Biochemist: The target is a Vibrio solute-binding protein family 3/N-terminal domain-containing protein, possibly just one domain of it: MLLIAVSFGSKGHVINIYTEHFPPYNYLENGEMAGVSVQIITEVMDTTGFEYQIQFNPWVRTIAEARRDPNGLIISIARRPAREKLFQWVAKLVPATQSIFALKQREDIVLNTISDVAKYKVTTEIGDSRELMLKEQGINIDTFIRLSGPDARFKQYELLKKGRADLWPMPDAVAFYIEQQLKESPSRIVKKLELDGDGDYYLAASLDFPSDKLEVIRTVLLEFKQSPQYRELLTQWGLNDNN

The starting design is a 69-residue minibinder: MVHRPKARRIEMERHEIGGATVFVLRLEGEDGSRSVNLFIVLPDGRRRRVPNVDLSLDEIAELVAALQA

Folding the sequences together gives this model.
């Protein structure tokens, strides 16, 4: 069917991109937007020429506002069965990979399976999804060095550097972010085992989002994901895109 | 690093040509500059962006046919 295009005037055209404070994916640093997901969506939207703005709110509000906004996009959202019918899913934005890290010089540490973790001293944050995953795999987490508090992940990294812990389960992007914040260059850590993640973080749109605009955005995003610039960006944040 | 100016006005047309969906996006910048970008979704799901071209519908049909050959 040949459709005659409707000319869109200036009214009601700002695209709202909803997200939360979630370093290093998307966050505010000294009032400035930052993070790998912000860099990707900014590049994509600038290429489309559509007018847009990015809004940071607590996650519950972010979801609610994105769902009711006919010009709403949401970034860094995991695609789960419970959410499948709530949004139009555009494309994977960034990998959400997580791994067990160790110091590079610990070449003696070899993890062939998740159960090998039990041979080593592990540091985690209390209640963290990775320690829960390890517990579900039959690993005794009572022997872990389990930390809490706002700086727990930074303290875990220090335990690793001091040899007080051998293994550090962490989202890949968060591990790189911590080293970057501590100005560790070159990186001191290496992946010993990749963990099953929550899946990738997506770009999604409200159910009422205009399909023609969404197809333009999807085309630009998919093109960008094939570019060397996207791969370099992921590397800068400690990510790999094997998909 | 040079950033493109934000478009002040955007017009989009949708066409079904040769089994493909083609979006023609016409942009007018704050300086009065104008550009036309094509976004092509082929029937097999392949996608192409053709920036800064203003093709006739016949020329777009030829392009779509070439992309499918």
């Amino acid at each position: 069917m040949l459709l005659i295009a409707v000319s869109f005037g200036s009214k009601g055209h700002v695209i709202n991109i909803y997200t939360e404070h979630f370093p290093p994916y998307n966050y505010l640093e000294n009032g400035e937007m930052a993070g790998v997901s912000v860099q990707i969506i900014t590049e994509v939207m600038d290429t489309t020429g559509f007018e847009y703005q990015i809004q940071f709110n607590p996650w519950v509000r972010t979801i609610a506002e994105a769902r009711r906004d006919p010009n709403g996009l949401i970034i860094s959202i995991a695609r789960r069965p419970a959410r499948e019918k709530l949004f139009q899913w555009v494309a994977k934005l960034v990998p959400a990979t997580q791994s067990i890290f160790a110091l590079k010089q610990r070449e003696d540490i070899v993890l062939n399976t998740i159960s090998d973790v039990a041979k080593y001293k592990v540091t985690t944050e209390i209640g963290d999804s990775r320690e829960l995953m390890l517990k579900e795999q039959g690993i005794n987490i009572d022997t872990f060095i389990r930390l809490s508090g706002p700086d727990a992940r930074f303290k875990q990294y220090e335990l690793l550097k001091k040899g007080r812990a051998d293994l550090w389960p962490m989202p890949d992007a968060v591990a790189f972010y911590i080293e970057q914040q501590l100005k560790e260059s070159p990186s001191r850590i290496v992946k010993k085992l990749e963990l099953d993640g929550d899946g990738d973080y997506y770009l999604a749109a409200s159910l009422d989002f205009p399909s023609d605009k969404l197809e333009v955005i999807r085309t630009v995003l998919l093109e960008f994901k094939q570019s060397p610039q996207y791969r370099e960006l992921l590397t800068q944040w400690g990510l790999n895109d094997n998909n | 690093m040079v950033h493109r100016p934000k478009a002040r006005r955007i017009e989009m047309e949708r066409h079904e040509i040769g089994g493909a969906t083609v979006f023609v996006l016409r942009l007018e910048g704050e300086d009065g500059s104008r550009s036309v970008n094509l976004f092509i979704v082929l029937p097999d799901g392949r996608r192409r962006r053709v920036p800064n071209v203003d093709l006739s519908l016949d020329e777009i049909a030829e392009l779509v046919a070439a992309l499918q050959a």

Where do they meet?

Structural biologist: The binder's strands lie against target helices and a neighbouring loop. Binder Ile10 and Leu25 touch target Phe50, while binder Phe23 and Phe39 cover target Val216. Binder Arg14, Arg47 and Arg49 form salt bridges with target Asp212, Glu215 and Glu223, respectively. All the structures and binding effects we discuss are computed, not measured.

Biochemist: Would the binder mutations H15Y/E28L be a gain or a loss for binding?

Structural biologist: Neither one, by prediction. On the binder's first strand, His15 rests against target Leu2, whereas the larger tyrosine reaches target Ile4 and Val6, perhaps an even trade of hydrophobic contacts. Binder position 28 has no stable contact as glutamate or leucine. The start remains the best design so far.

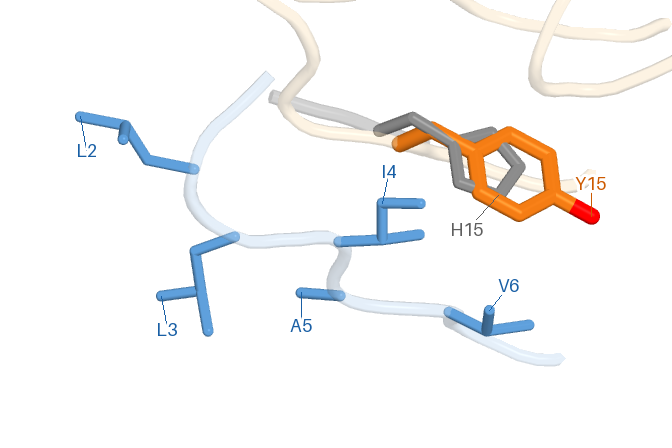
H15Y beside target Leu2, Ile4 and Val6, with the old side chain gray, the new one orange and target residues blue. Dashes in these pictures mark polar contacts in a single prediction; only those that persist from model to model count as bonds in the text.

Biochemist: Is E11D/E16D a neutral change?

Structural biologist: No, it's predicted to be detrimental. Binder Glu11 only grazes target Phe8, and binder Glu16 brushes target Met1 and Leu2. Aspartate keeps the charge, yet this candidate has no reliable pose. Such faint contacts don't explain that, though aspartate's poorer fit in strands might.

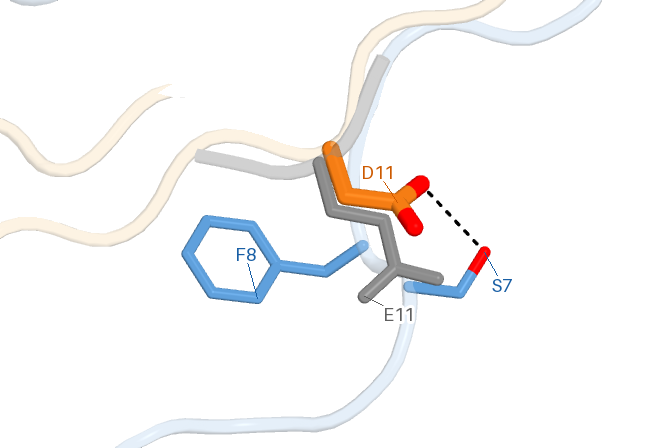
E11D near target Ser7 and Phe8.

Biochemist: Classify H15F/F23L as affinity-enhancing, affinity-reducing or neutral.

Structural biologist: Affinity-reducing, as modelled. Binder His15 touches target Leu2, and Phe23, on the binder's second strand, spans target Asp212, Glu215 and Val216. The candidate cannot be placed with confidence. Leucine may cover that helix less well than a ring, but either mutation could be responsible.

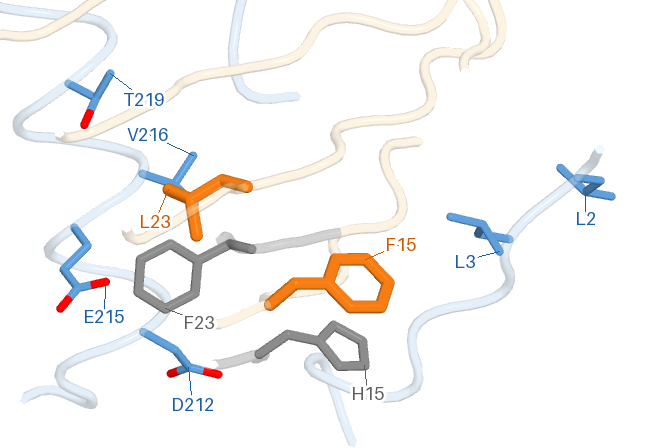
H15F/F23L with target Leu2, Asp212, Glu215 and Val216.

Biochemist: Would A7N/R49L be a gain or a loss?

Structural biologist: A predicted loss. Ala7, in a binder loop, has no lasting contact. Arg49, on the binder's fourth strand, lies against target Thr47 and pairs with target Glu223. Leucine cannot keep that salt bridge, but without a dependable pose I can't tell what replaces it or which mutation hurts.

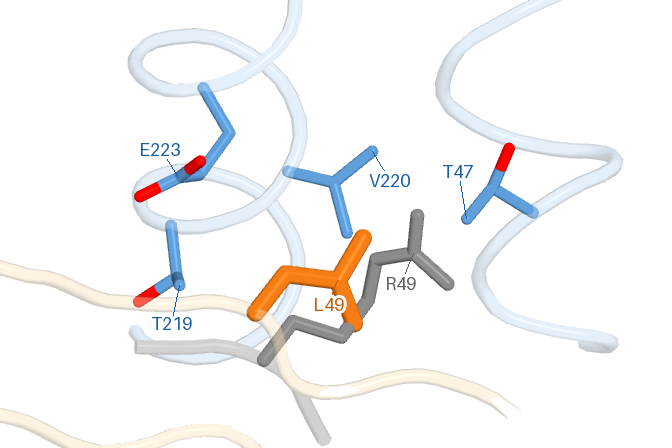
R49L among target Thr47, Val220 and Glu223.

Biochemist: Is R47L/R48Q neutral as far as binding goes?

Structural biologist: No, it's expected to be strongly detrimental. Binder Arg47 pairs with target Glu215 and hydrogen-bonds to target Thr219, despite the like charge of target Arg218 nearby. Binder Arg48 merely skims that threonine. No convincing pose emerges. I suspect the loss of Arg47's polar contacts, though the pair doesn't isolate it.

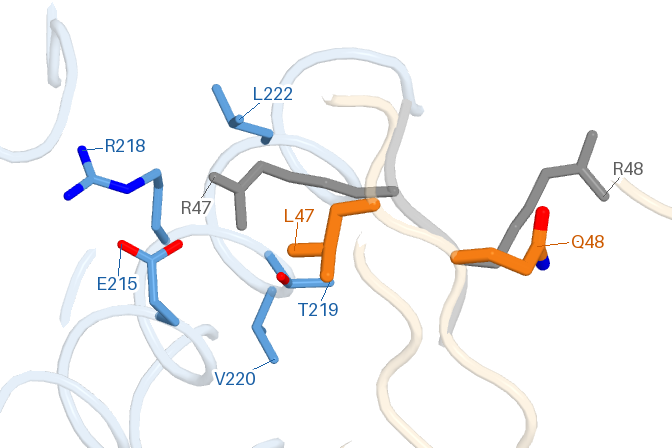
R47L/R48Q laid onto the earlier pose, beside target Glu215, Arg218 and Thr219.

Biochemist: How would you classify A7N/L27Y?

Structural biologist: Strongly affinity-enhancing in the prediction, so it becomes the best design so far. Leu27, on the binder's second strand, hardly reaches target Thr48. Tyrosine, longer and tipped with a hydroxyl, hydrogen-bonds to that residue's backbone and rests on target Gly49. Binder Asn7 brushes the same glycine, where alanine has no steady contact.

The pose also shifts. Binder Ile10 leaves target Phe50, while binder Val2, His3 and Arg4 engage target Val14, Tyr52 and Glu51, respectively. Tyrosine plausibly suits the accessible backbone here, but the credit belongs to the pair, and both carry forward.

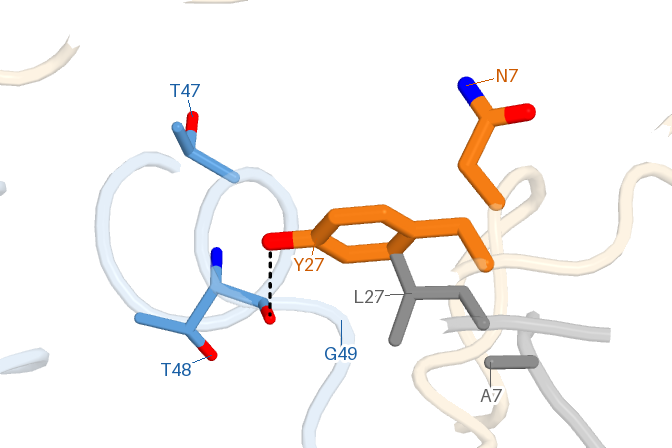
A7N/L27Y beside target Thr47, Thr48 and Gly49.

Biochemist: On that background, would L25F/R49L be a gain or a loss?

Structural biologist: A large computed loss. Binder Leu25 sits against target Phe50 and Val216, where a phenyl ring may be too bulky. Replacing binder Arg49 also removes its salt bridge to target Glu223. The new pose is uncertain, and the two effects can't be separated.

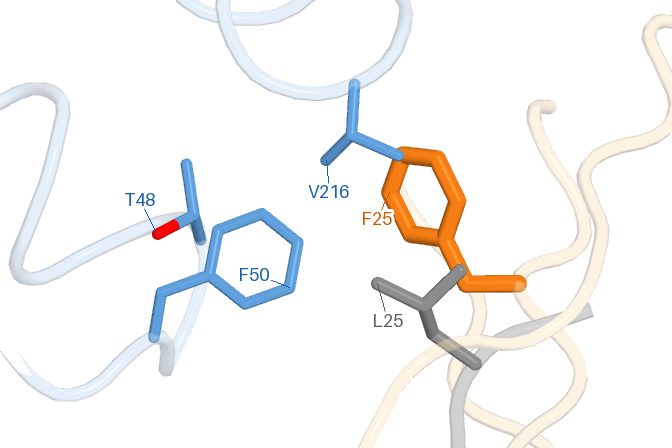
L25F with target Thr48, Phe50 and Val216.

Biochemist: Is M1S/H3N neutral?

Structural biologist: No, it's predicted to be highly detrimental. Binder His3 hydrogen-bonds to target Asp46 and Tyr52, whereas asparagine, in a shifted pose, just leans on target Gln53. Binder Met1 grazes target Tyr52 and Gln53, and serine moves to target Gln55. Binder Arg4 also loses its salt bridge to target Glu51. New contacts elsewhere, including binder Ile10 on target Phe50, apparently don't compensate.

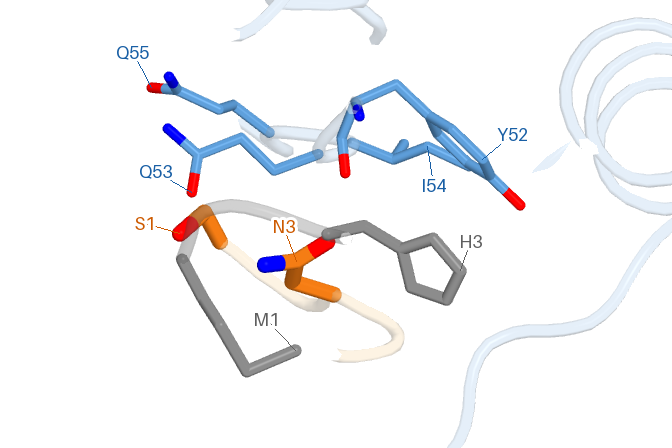
M1S/H3N near target Tyr52, Gln53 and Gln55, with the old binder laid onto the new pose.

Biochemist: Is R9L/R14H affinity-enhancing, affinity-reducing or neutral?

Structural biologist: Affinity-reducing, by prediction. On the first strand, binder Arg9 touches target Gly49 and Phe50, sharing a backbone hydrogen bond with the glycine. Leucine keeps only the phenylalanine contact. Binder Arg14 pairs with target Asp212, but the shorter, mostly uncharged histidine finds no steady partner. Binder Met12 also leaves target Lys213. Any of these losses could contribute.

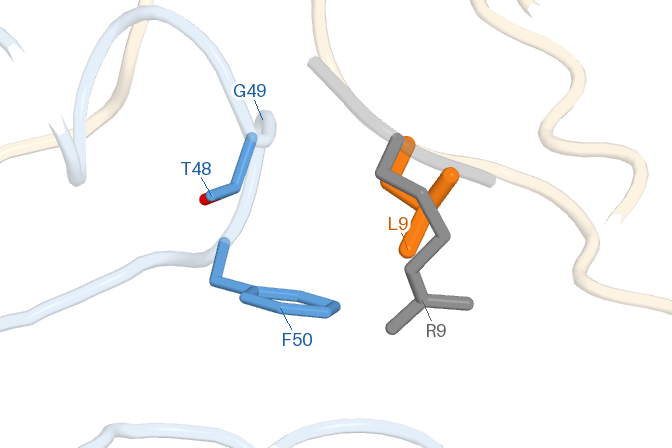
R9L beside target Thr48, Gly49 and Phe50.

Biochemist: Would N7E/R8M help or hurt binding?

Structural biologist: It's expected to hurt greatly. Binder Asn7 and Arg8 only brush target Gly49, the arginine also skimming target Glu51, and the candidate has no trustworthy pose. Those contacts explain little, although making the binder more negative near a target glutamate could be unfavorable.

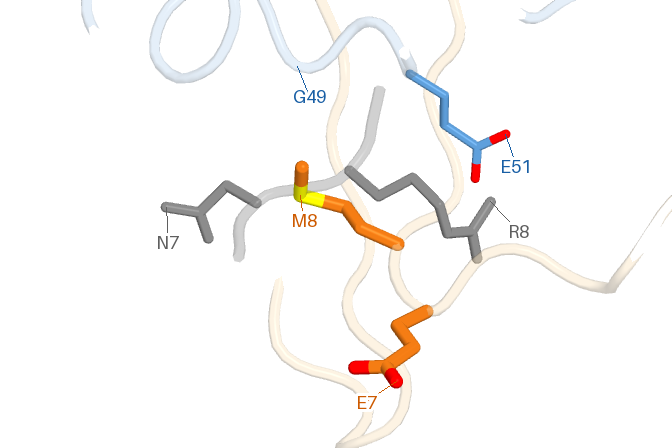
N7E/R8M laid onto the earlier pose, near target Gly49 and Glu51.

Biochemist: Is M1L/F23H a neutral change?

Structural biologist: No, it's severely detrimental as modelled. Binder Met1 makes only glancing contact in this pose, while binder Phe23 covers target Val216 and its acidic neighbours. The new contacts are unresolved. Both leucine and histidine at 23 accompany losses, suggesting a preference for a large nonpolar ring, though neither appears alone.

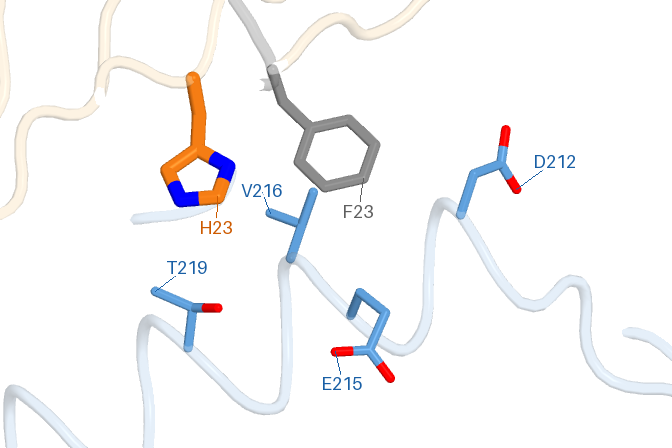
F23H against target Asp212, Glu215, Val216 and Thr219.

Biochemist: Classify V2I/H3R for me.

Structural biologist: Affinity-reducing, in the prediction. The pose shifts, and binder position 2 trades target Val14 for Gln53. Binder Arg3 touches target Met33, Thr42 and Tyr52 and forms a salt bridge with target Asp46, but lacks histidine's hydrogen bonding to that tyrosine. Binder Arg9 loses its backbone bond to target Gly49. The new charge pair may not repay the lost backbone pairing.

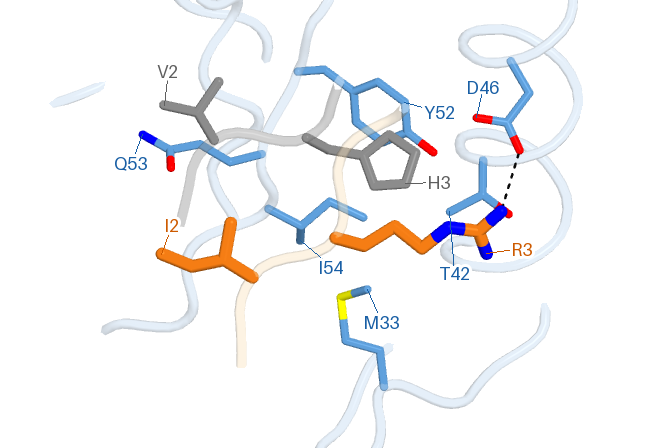
V2I/H3R near target Asp46, Tyr52 and Gln53, with the old binder laid onto the new pose.

Biochemist: Would R47Q/R49N be a gain or a loss?

Structural biologist: A large predicted loss. These binder arginines pair with target Glu215 and Glu223 and lie along the target's surface. Shorter, neutral amides supply neither the charge nor as much packing surface, which may be why no reliable pose appears.

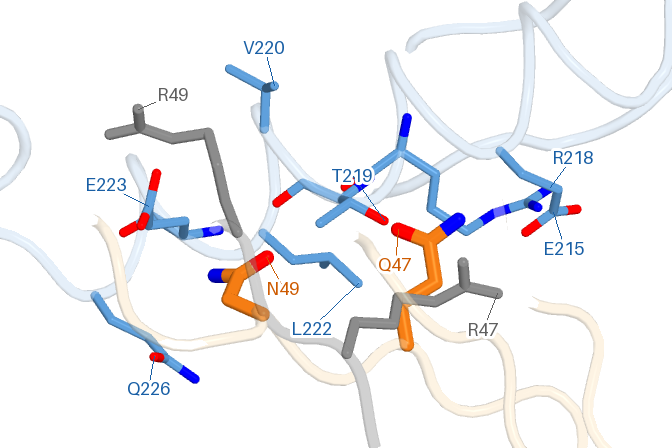
R47Q/R49N laid onto the earlier pose, along target Glu215, Thr219 and Glu223.

Biochemist: Is R9K/R47A neutral for binding?

Structural biologist: No, it's computed to be very detrimental, leaving the pose in doubt. Lysine could in principle keep binder Arg9's backbone bond to target Gly49, but alanine cannot match binder Arg47's reach to target Glu215, Arg218 and Thr219. Leucine, glutamine and alanine at 47 all accompany large losses, which implicates that arginine without isolating it.

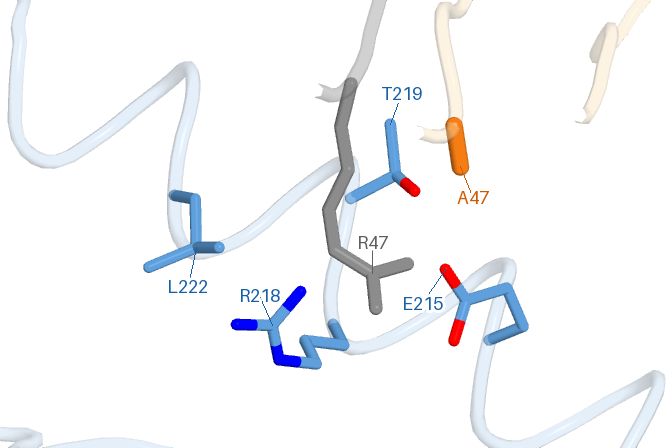
R47A beside target Glu215, Arg218, Thr219 and Leu222.

Biochemist: Where does R4A/R49I fall: enhancing, reducing or neutral?

Structural biologist: Affinity-enhancing, by prediction, and both mutations join the best design so far. Binder Arg4 gives up its salt bridge to target Glu51, and alanine makes a backbone hydrogen bond with target Asp46. Binder Ile49 gives up arginine's bridge to target Glu223 but still lies against that residue, and exchanges target Thr47 for the hydrophobic Val220.

The pose shifts too. Binder Val2 and His3 leave target Val14 and Tyr52, while binder Met1 settles onto target Thr47 and Val220. Better nonpolar packing may outweigh the lost bridges. Leucine at 49 accompanies losses, though, so side-chain shape or the partner mutation must matter.

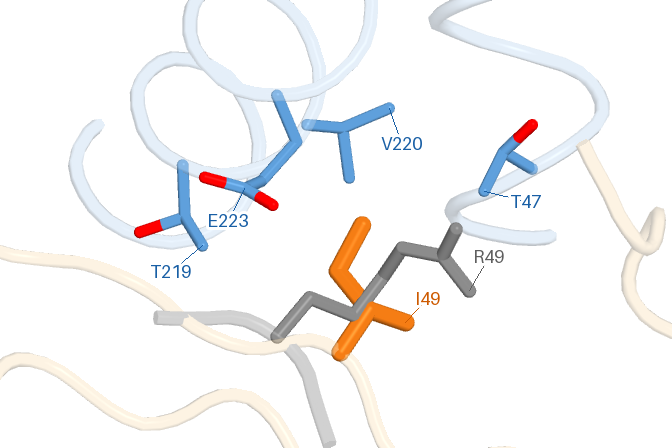
R49I among target Thr47, Val220 and Glu223.

Biochemist: From there, would M1N/I17N be a gain or a loss?

Structural biologist: A large loss, as modelled. Binder Met1 now nestles against target Thr47, Val220 and Phe224, its backbone bonding to target Glu43. Binder Ile17 touches the target's own Met1. The candidate has no credible pose, and polar asparagine probably suits these greasy contacts poorly.

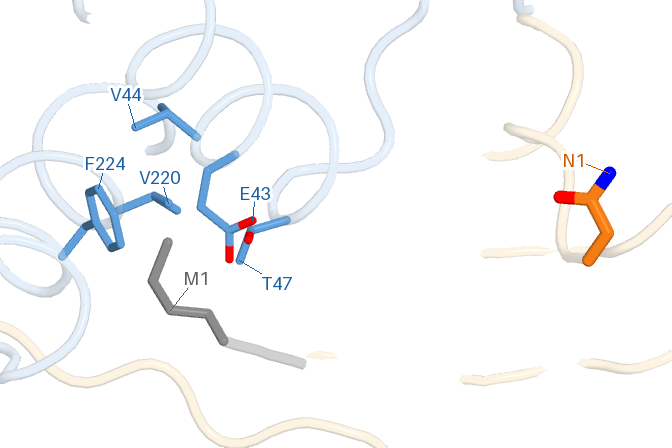
M1N laid onto the earlier pose, near target Glu43, Thr47, Val220 and Phe224.

Biochemist: Is I10V/L25F neutral?

Structural biologist: No, it's predicted to be strongly detrimental. Binder Ile10 covers target Gly49 and Phe50, and binder Leu25 spans target Phe50 and Val216. The new arrangement is uncertain. Valine may fall short, or phenylalanine may crowd the site, which would fit both candidates containing L25F.

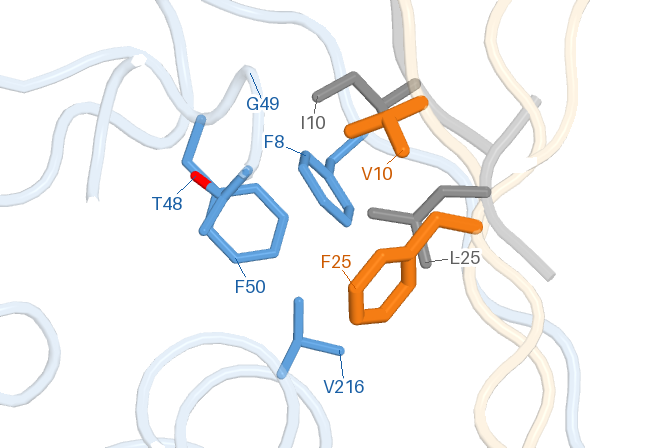
I10V/L25F laid onto the earlier pose, beside target Gly49, Phe50 and Val216.

Biochemist: Which design is best overall?

Structural biologist: The one carrying R4A/A7N/L27Y/R49I. It is predicted to bind far better than the start, with a confidently modelled interface: MVHAPKNRRIEMERHEIGGATVFVLRYEGEDGSRSVNLFIVLPDGRRRIVPNVDLSLDEIAELVAALQA

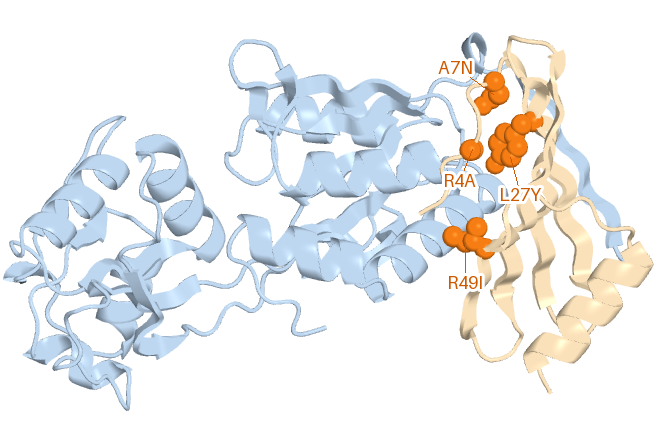
The whole final complex, with the target pale blue, the binder pale orange and the R4A/A7N/L27Y/R49I side chains as orange spheres.

Biochemist: So what does this target want from a binder?

Structural biologist: The predictions favor a closely fitted hydrophobic centre, with binder Ile10, Phe23, Leu25, Phe39 and Ile49 over target Phe50, Val216 and Val220, and binder Met1 reaching target Phe224. Around it, they favor long, positive side chains at binder positions 14 and 47, facing target Asp212 and Glu215. They also favor hydrogen bonds to the target's backbone, with binder Ala4, Tyr27 and Asn7 engaging target Asp46, Thr48 and Gly49, respectively.

They argue against replacing binder Arg47, enlarging Leu25, making Phe23 smaller or more polar, or putting polar residues on hydrophobic contacts. A salt bridge is no guarantee of improvement, since the whole pose can move. Because the mutations come in pairs, each single-position preference remains an inference.